# Designing a minibinder against a TetR family transcriptional regulator

The target, a TetR family regulator from Pseudomonadota: MVQVKKEAVRQRIIETADRLFHQKGFIATTIGQIAKDAQMAGSAIYVYFPSKLDIALAIFEPRIIAEMDVTEKASMRIKDKRARLAYILKRLWHDIPLQNNNYFNNLIQALVISSNDENYKPTILLEIKTRIGAMIGTCLSPERAAAFDIDAFTQLAVMAFDGFVINGHLNPAEVGSDRIIDLTCSMILGGDG

The starting minibinder: GFSKEELKFYLAFNEGMYSAIDELAEIFKKAGMDTELSRRWISEMRKIANNDRDFIIEELKKQ

The two are predicted to dock like this:
């Protein structure tokens, strides 16, 4: 019973913060505002979450993990290597960034602003990079994988994802197009013309 | 609308994107991957960054 009530309060904080982050953005939202709108004292939030970053992680980590799971599972059903790579990149640079209900721009803000917290090292960034690199790796022959710096490209693919997430928020017309995805596939796979 | 603080954050991120694009171009050159395809890729990424910068600046003017 105590655990059920504690989880219900925790979930109310998450739902309140999610709405406020959507309306005002992560930067402009304060712990005090979250507490007020969740009908609790500001100090009481810290029983549930050590920081505003931890609230953002509770909102966005499950969402981004679910998107990675869907992408990975669906990509393995595509046999043609070029088509598989195009699917992975379209998910990463177009479909996920345009999902209005996820608002991943707030996760980017949270992680960058909180990077100076010497006591916090979010593992989600490493997990995302590792999973994307593994997915791209399934599209390469062993010879191409040996010649191509997949780790460097994965870092850039994640940076481009962050940029397209921001575009999905600011200017949806500028998210990843079929043109940039096709050009990227040609570059990675080593077109033999 | 967008808050001034949010737009300033995105402008700083946008400046970082130019630096990252420049570093990638150098990585391609050092790795022997400075090809027509990779140069076109760099050019398209710059166009995206330019459009983002212009949009952010216009939104800041509305403040």
């Amino acid at each position: 019973m105590v655990q059920v009530k504690k989880e219900a309060v925790r979930q109310r904080i998450i739902e309140t913060a999610d709405r406020l982050f959507h309306q005002k953005g992560f930067i402009a939202t304060t712990i005090g505002q979250i507490a007020k709108d969740a009908q609790m004292a500001g100090s009481a939030i810290y029983v549930y979450f050590p920081s505003k970053l931890d609230i953002a992680l509770a909102i966005f980590e499950p969402r981004i993990i679910a998107e990675m799971d869907v992408t990975e599972k669906a990509s393995m059903r595509i046999k043609d290597k070029r088509a598989r790579l195009a699917y992975i990149l379209k998910r990463l640079w177009h479909d996920i960034p345009l999902q209005n209900n996820n608002y991943f721009n707030n996760l980017i803000q949270a992680l960058v602003i909180s990077s100076n917290d010497e006591n916090y090292k979010p593992t989600i960034l490493l997990e995302i990079k590792t999973r994307i690199g593994a997915m791209i790796g399934t599209c390469l022959s062993p010879e191409r994988a040996a010649a191509f710096d997949i780790d460097a490209f994965t870092q850039l693919a994640v940076m481009a994802f962050d940029g397209f997430v921001i575009n999905g928020h600011l200017n949806p017309a500028e998210v990843g197009s079929d043109r940039i995805i096709d050009l990227t596939c040609s570059m990675i796979l080593g077109g033999d013309g | 609308g967008f808050s001034k603080e949010e737009l300033k954050f995105y402008l700083a991120f946008n400046e970082g994107m130019y630096s990252a694009i420049d570093e990638l171009a150098e990585i391609f050159k050092k790795a022997g991957m400075d090809t027509e395809l990779s140069r076109r890729w760099i050019s398209e990424m710059r166009k995206i960054a330019n459009n983002d910068r212009d949009f952010i600046i216009e939104e800041l003017k509305k403040q």

All structures and binding effects here are computed predictions, which only experiments could confirm.

## 1. What does E5L do in the binder's first helix?

The design is inferior to the start by the score. The binder's E5 only grazes target I27, yet with leucine there the complex cannot be modelled reliably. So faint a contact does not explain the loss. The start remains the running best.

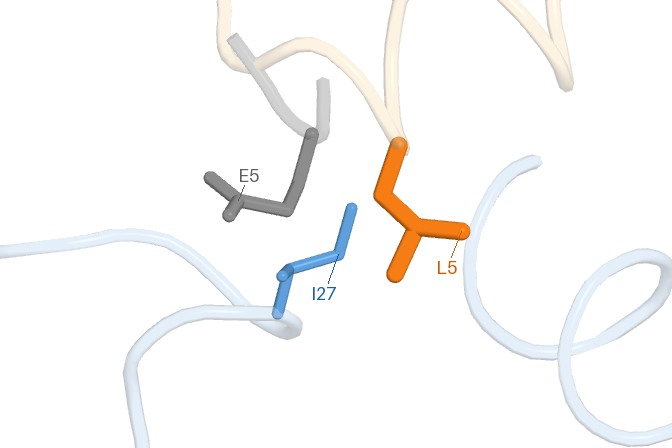
Binder mutation E5L near target I27, with the old side chain gray, the new one orange and target residues blue. Only one of the repeated predictions is pictured each time, with dashes for its possible hydrogen bonds; the text follows the consensus of the predictions, so the two can differ.

## 2. How do Y10I, A20M and F55Y fare together?

By the score they are inferior, and the binder's placement becomes uncertain. In the first helix, Y10 normally hydrogen-bonds to target N105 and Q109 and packs against I166, H169 and L170, while A20 meets target M159. In the second, F55 rests on target L170 and N171. Isoleucine cannot make tyrosine's side-chain hydrogen bonds, but the other mutations may also contribute.

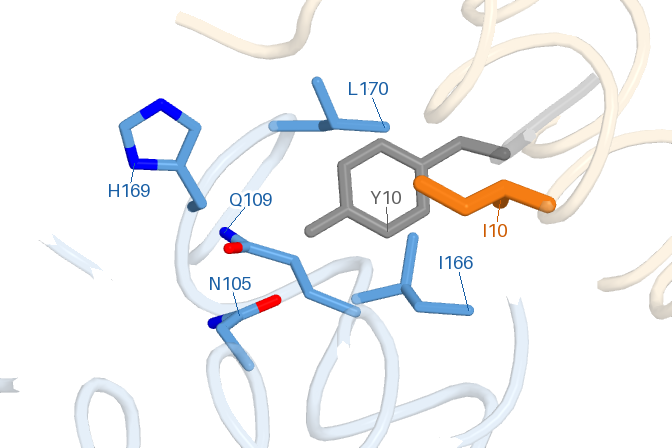
Y10I with target N105, Q109, I166, H169 and L170.

## 3. What comes of T35S, E44V and F55L?

This design is inferior by the score, with no dependable binding mode. The binder's loop residue T35 has no lasting target contact. In the second helix, E44V removes the charge that pairs with target R179, and F55L removes the ring lying against target L170. Either loss could matter.

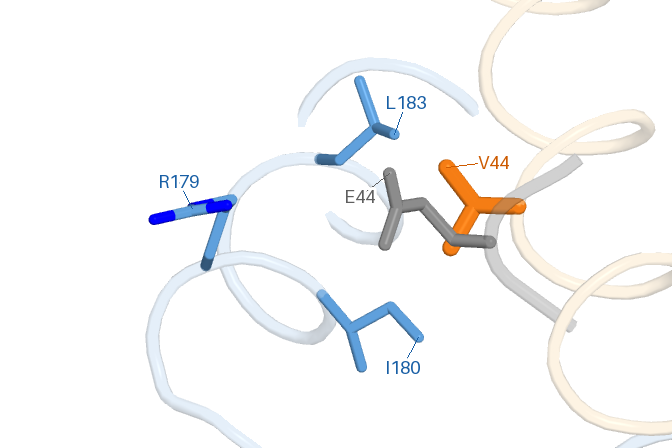
E44V with target R179, I180 and L183.

## 4. What is the effect of F2Y, L37H and D52T?

The combination is inferior by the score and yields no trustworthy complex. Near the binder's N-terminus, F2 packs on target H169 and L170. In the second helix, L37 meets target L183 and S186, and D52 hydrogen-bonds to target N167. Added polarity at two nonpolar contacts may be costly, as may losing the aspartate.

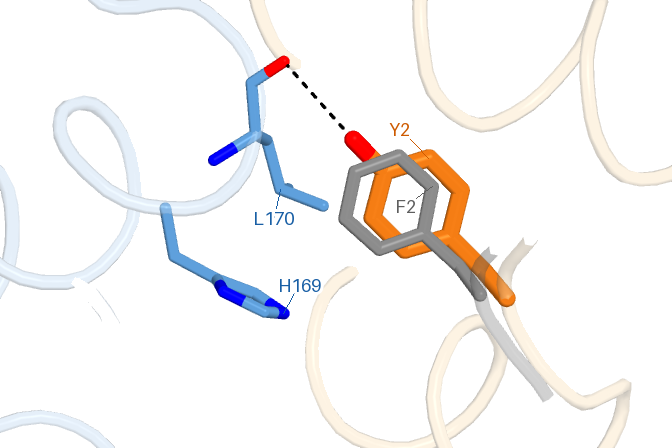
F2Y with target H169 and L170.

## 5. Where do F2S, L7I and S38Y lead?

They lead to a design that is inferior by the score and cannot be docked with confidence. F2S removes the binder's ring from target H169 and L170, and L7I alters a first-helix residue that only brushes L170. S38Y puts a bulky ring where a small second-helix serine meets target M187. Lost packing and crowding are both plausible causes.

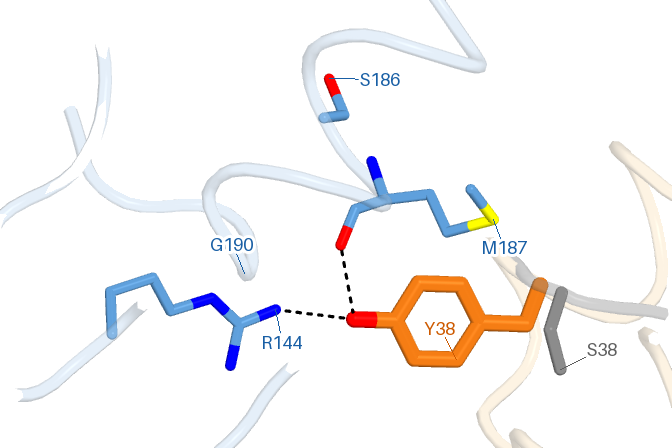
S38Y with target R144, S186, M187 and G190.

## 6. What happens with Y10L alone?

Leucine is inferior by the score, and no reliable arrangement emerges. This time the effect belongs to one binder position. Tyrosine offers a flat ring to target I166, H169 and L170 while hydrogen-bonding to N105 and Q109. Leucine keeps only the hydrophobic character, which appears insufficient at this partly polar patch.

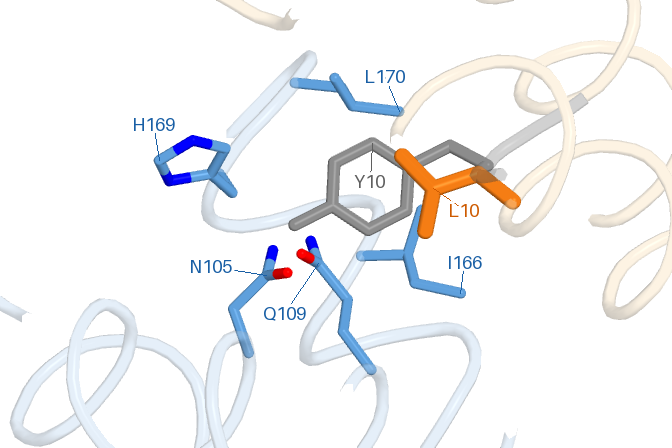
Y10L with target N105, Q109, I166, H169 and L170.

## 7. How does Y10M do alongside F28L and L37F?

Together they are inferior by the score, leaving the binding geometry unresolved. Like leucine, methionine lacks the ring and hydroxyl of the binder's Y10. F28L shrinks a first-helix contact with target M187, while L37F enlarges the side chain against target L183 and S186. The result fits a need for Y10 without isolating it.

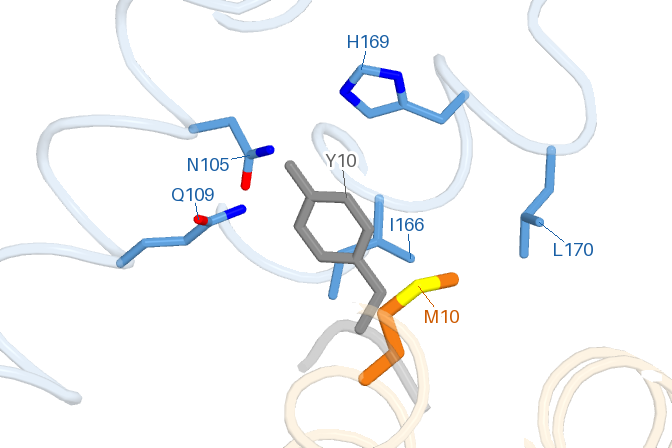
Y10M with target N105, Q109, I166, H169 and L170.

## 8. What follows from F9L, E15S and D52F?

The design is about level with the running best by the score, so it is not kept. In the first helix, F9 packs on target I108, Q109 and V112, whereas L9 meets V112 and I113. Position 15 makes no steady target contact either way.

F52 trades the hydrogen bond to target N167 for packing on I166 and N167. The binder's I48 gains target I180, and its I56 loses target L170. These exchanges may roughly cancel.

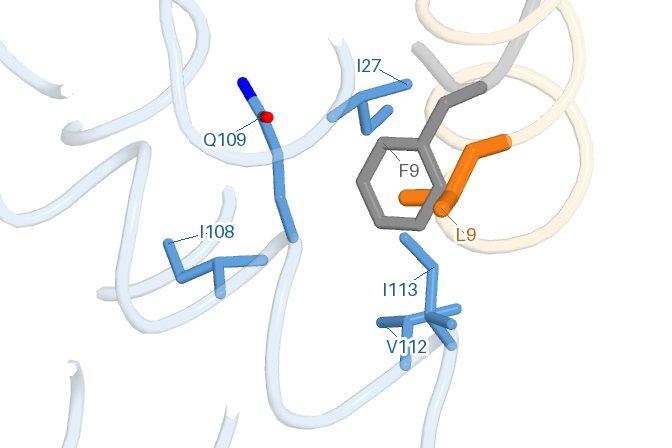
F9L with target I27, I108, Q109, V112 and I113.

## 9. How does the binder respond to A20E, L37S and E44N?

The result is inferior by the score, and the binder finds no convincing position. A20E puts a charge where alanine meets the nonpolar target M159. L37S removes most of the side chain packed on target L183 and S186, and E44N gives up the salt bridge to target R179. Each looks chemically unfavorable, but their effects cannot be separated.

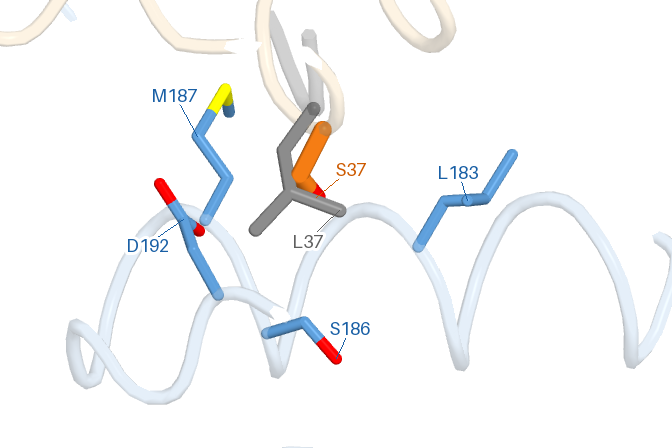
L37S with target L183, S186, M187 and D192.

## 10. What do F9V, L24V and W41F bring?

This design is far superior by the score and becomes the running best, carrying all three mutations forward. In the first helix, V9 meets target I27, V112 and I113 in place of I108, Q109 and V112, and V24 keeps leucine's contact with target L156.

In the second helix, W41 packs on target I180, L183, T184 and M187 and hydrogen-bonds to T184. F41 gives up that bond, keeps packing on T184 and M187, and reaches W93, F153 and L156. The binder's Y10 also gains packing on target N105, and its F13 on target V112 and M159. Smaller side chains may let the helices seat better, though no single mutation can take the credit.

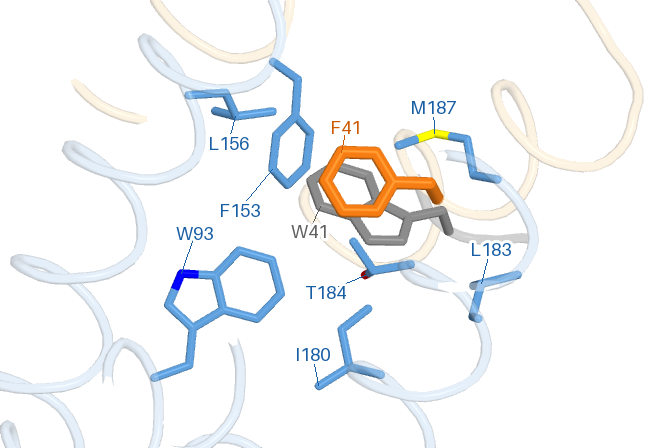
W41F with target W93, F153, L156, I180, L183, T184 and M187.

## 11. What happens when F13W, F41M and I56G are added?

The design is far inferior to the running best by the score, with no credible bound structure. The first-helix F13 lies against target V112, M159, D162, G163 and I166, where tryptophan may be too large. F41M replaces a ring in a hydrophobic cluster with a flexible chain. I56G removes the side chain meeting target L170 and may weaken the second helix. Any of these could contribute.

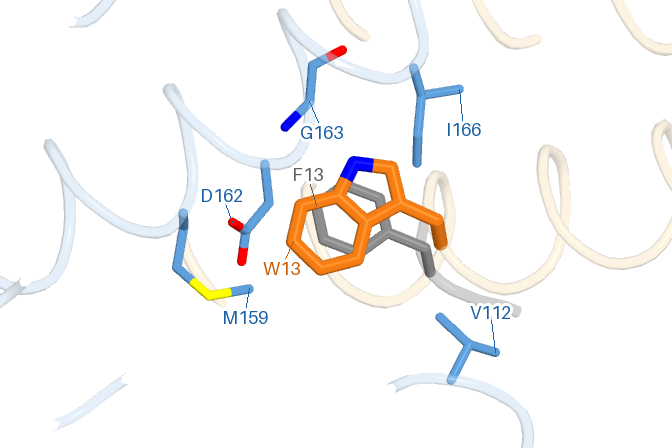
F13W with target V112, M159, D162, G163 and I166.

## 12. How do F13N, I21Y and E44W compare?

By the score they are far inferior. Of phenylalanine's broad contact patch, the binder's N13 keeps only target I166. W44 packs on target R179 and I180 but cannot form the salt bridge.

In the first helix, Y21 packs on target L156, which isoleucine hardly reaches, and other binder contacts shift, with Y10 losing its packing on target N105. The new packing probably cannot make up for the lost ring and charge.

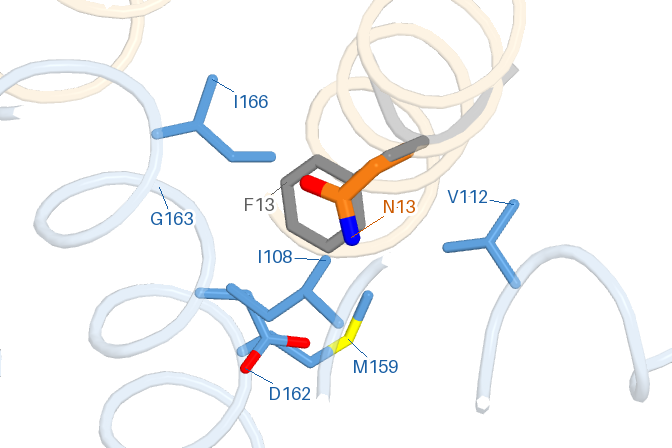
F13N with target I108, V112, M159, D162, G163 and I166.

## 13. What does F41L do by itself?

Leucine is superior by the score and joins the running best. It keeps phenylalanine's contacts with target L156 and M187, and exchanges W93, F153 and T184 for I180 and L183.

Elsewhere, the binder's F13 gains target I108 and Y120 while losing M159, which binder I21 picks up. Packing of binder Y10 on target N105 and binder M17 on target A160 is lost. A branched aliphatic side chain seems to suit this nonpolar site, perhaps by letting the binder settle differently.

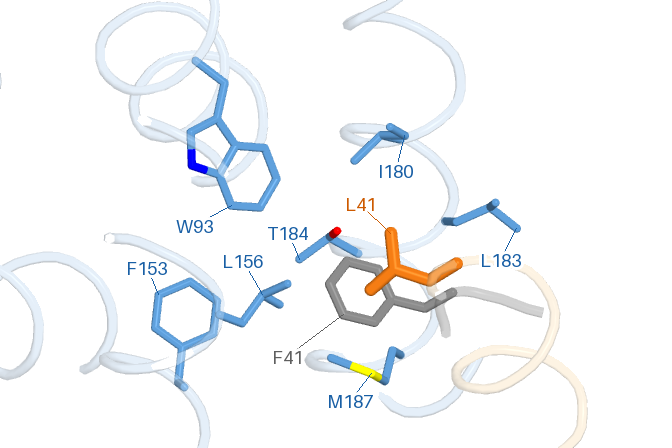
F41L with target W93, F153, L156, I180, L183, T184 and M187.

## 14. Where do S19Y, V24F and L41S take the design?

It is far inferior to the running best by the score. The binder's S41 retains only target L183, losing L156, I180 and M187. F24 keeps target L156 and adds F153 but gives up Q155 and M159. First-helix position 19 stays clear of the target.

Despite new contacts, including a hydrogen bond from binder E6 to target Q109, binder V9 loses target I27 and binder F13 loses target I108 and V112. An underfilled site at 41, added bulk at 24, or both may displace the helices.

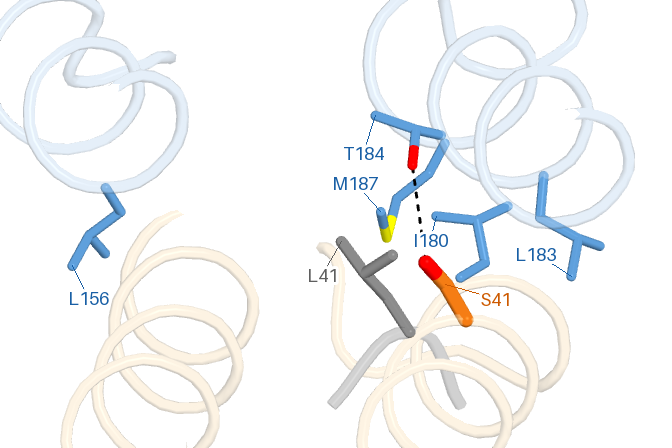
L41S with target L156, I180, L183, T184 and M187.

## 15. What results from E5L, Y10F and I27Y?

The trio is far inferior by the score, and its placement is unreliable. Y10F keeps the ring but removes the hydroxyl from a binder residue that now hydrogen-bonds to target N105, Q109 and H169. I27Y enlarges the binder's first-helix contact with target A152 and Q155. The hydroxyl may matter, but E5L, beside the target's own I27, is already unfavorable alone in design 1.

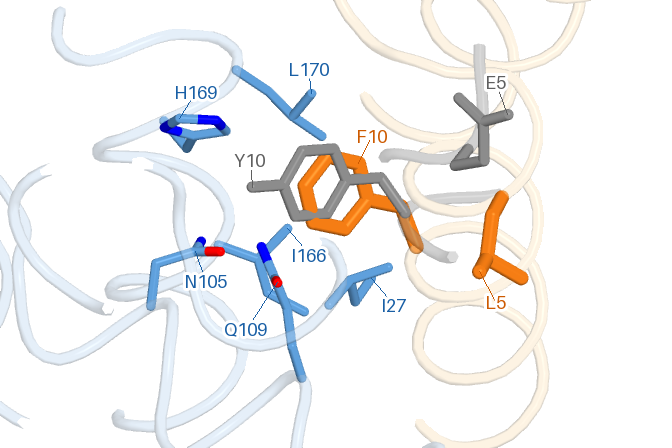
Y10F and E5L with target I27, N105, Q109, I166, H169 and L170.

## 16. What is the outcome of M17W, I27K and M33L?

They are superior by the score, and all three enter the running best. In the first helix, M17 packs on target M159. W17 keeps that contact, adds Y120 and G163, and hydrogen-bonds to the M159 backbone. Tryptophan plausibly suits this spot because glycine leaves room for its broad ring, whose NH can bond to a backbone carbonyl.

The binder's K27 preserves isoleucine's packing on target A152 and Q155. In the loop, L33 packs on target F153, whereas methionine only skims D149, A152 and M187. Binder E23 also gains a hydrogen bond to target Q155. The credit belongs to the set as a whole.

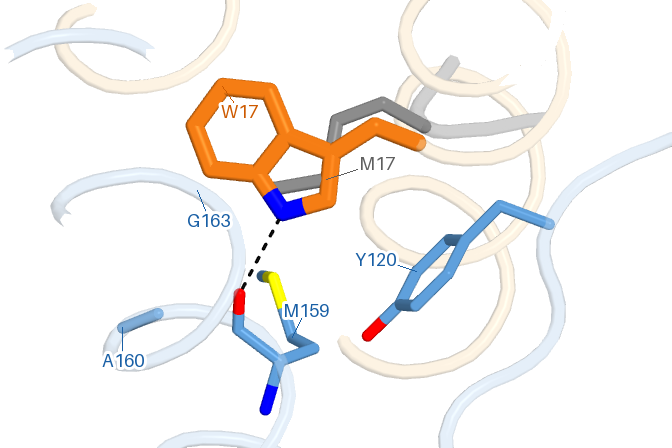
M17W with target Y120, M159, A160 and G163.

## The best design and what the target wants

Design 16 is the best overall, far superior to the start by the score and with a confidently predicted interface. It carries F9V, M17W, L24V, I27K, M33L and W41L.

Its sequence: GFSKEELKVYLAFNEGWYSAIDEVAEKFKKAGLDTELSRRLISEMRKIANNDRDFIIEELKKQ

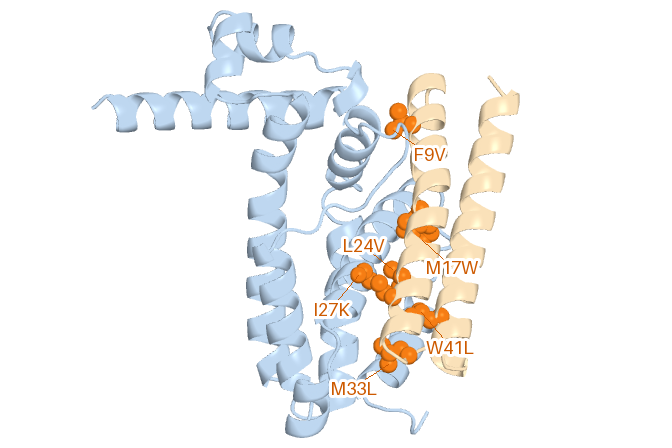
The final complex, with the target pale blue, the binder pale orange and side chains that differ from the start as orange spheres.

On the binder's first helix, the predictions favor Y10 for hydrogen bonds to target N105, Q109 and H169, F13 against target V112, G163 and I166, and W17 beside target Y120 and M159. Compact valines at 9 and 24 and leucine at loop position 33 accompany these rings, though their support comes only from combined mutations.

On the second helix, the predictions favor leucine at 41, among target L156, I180, L183 and M187. The best design also retains E44 opposite target R179, L37 against target S186 and M187, and nonpolar F2, F55 and I56 around target L170.

The clearest changes to avoid are E5L and Y10L, each predicted to be unfavorable alone. Combined mutations also argue for caution in otherwise replacing Y10, F13, L37 or E44, or putting a small polar residue at 41. Overall, the predictions favor hydrophobic side chains sized to each site, with the polar anchors Y10 and E44 preserved.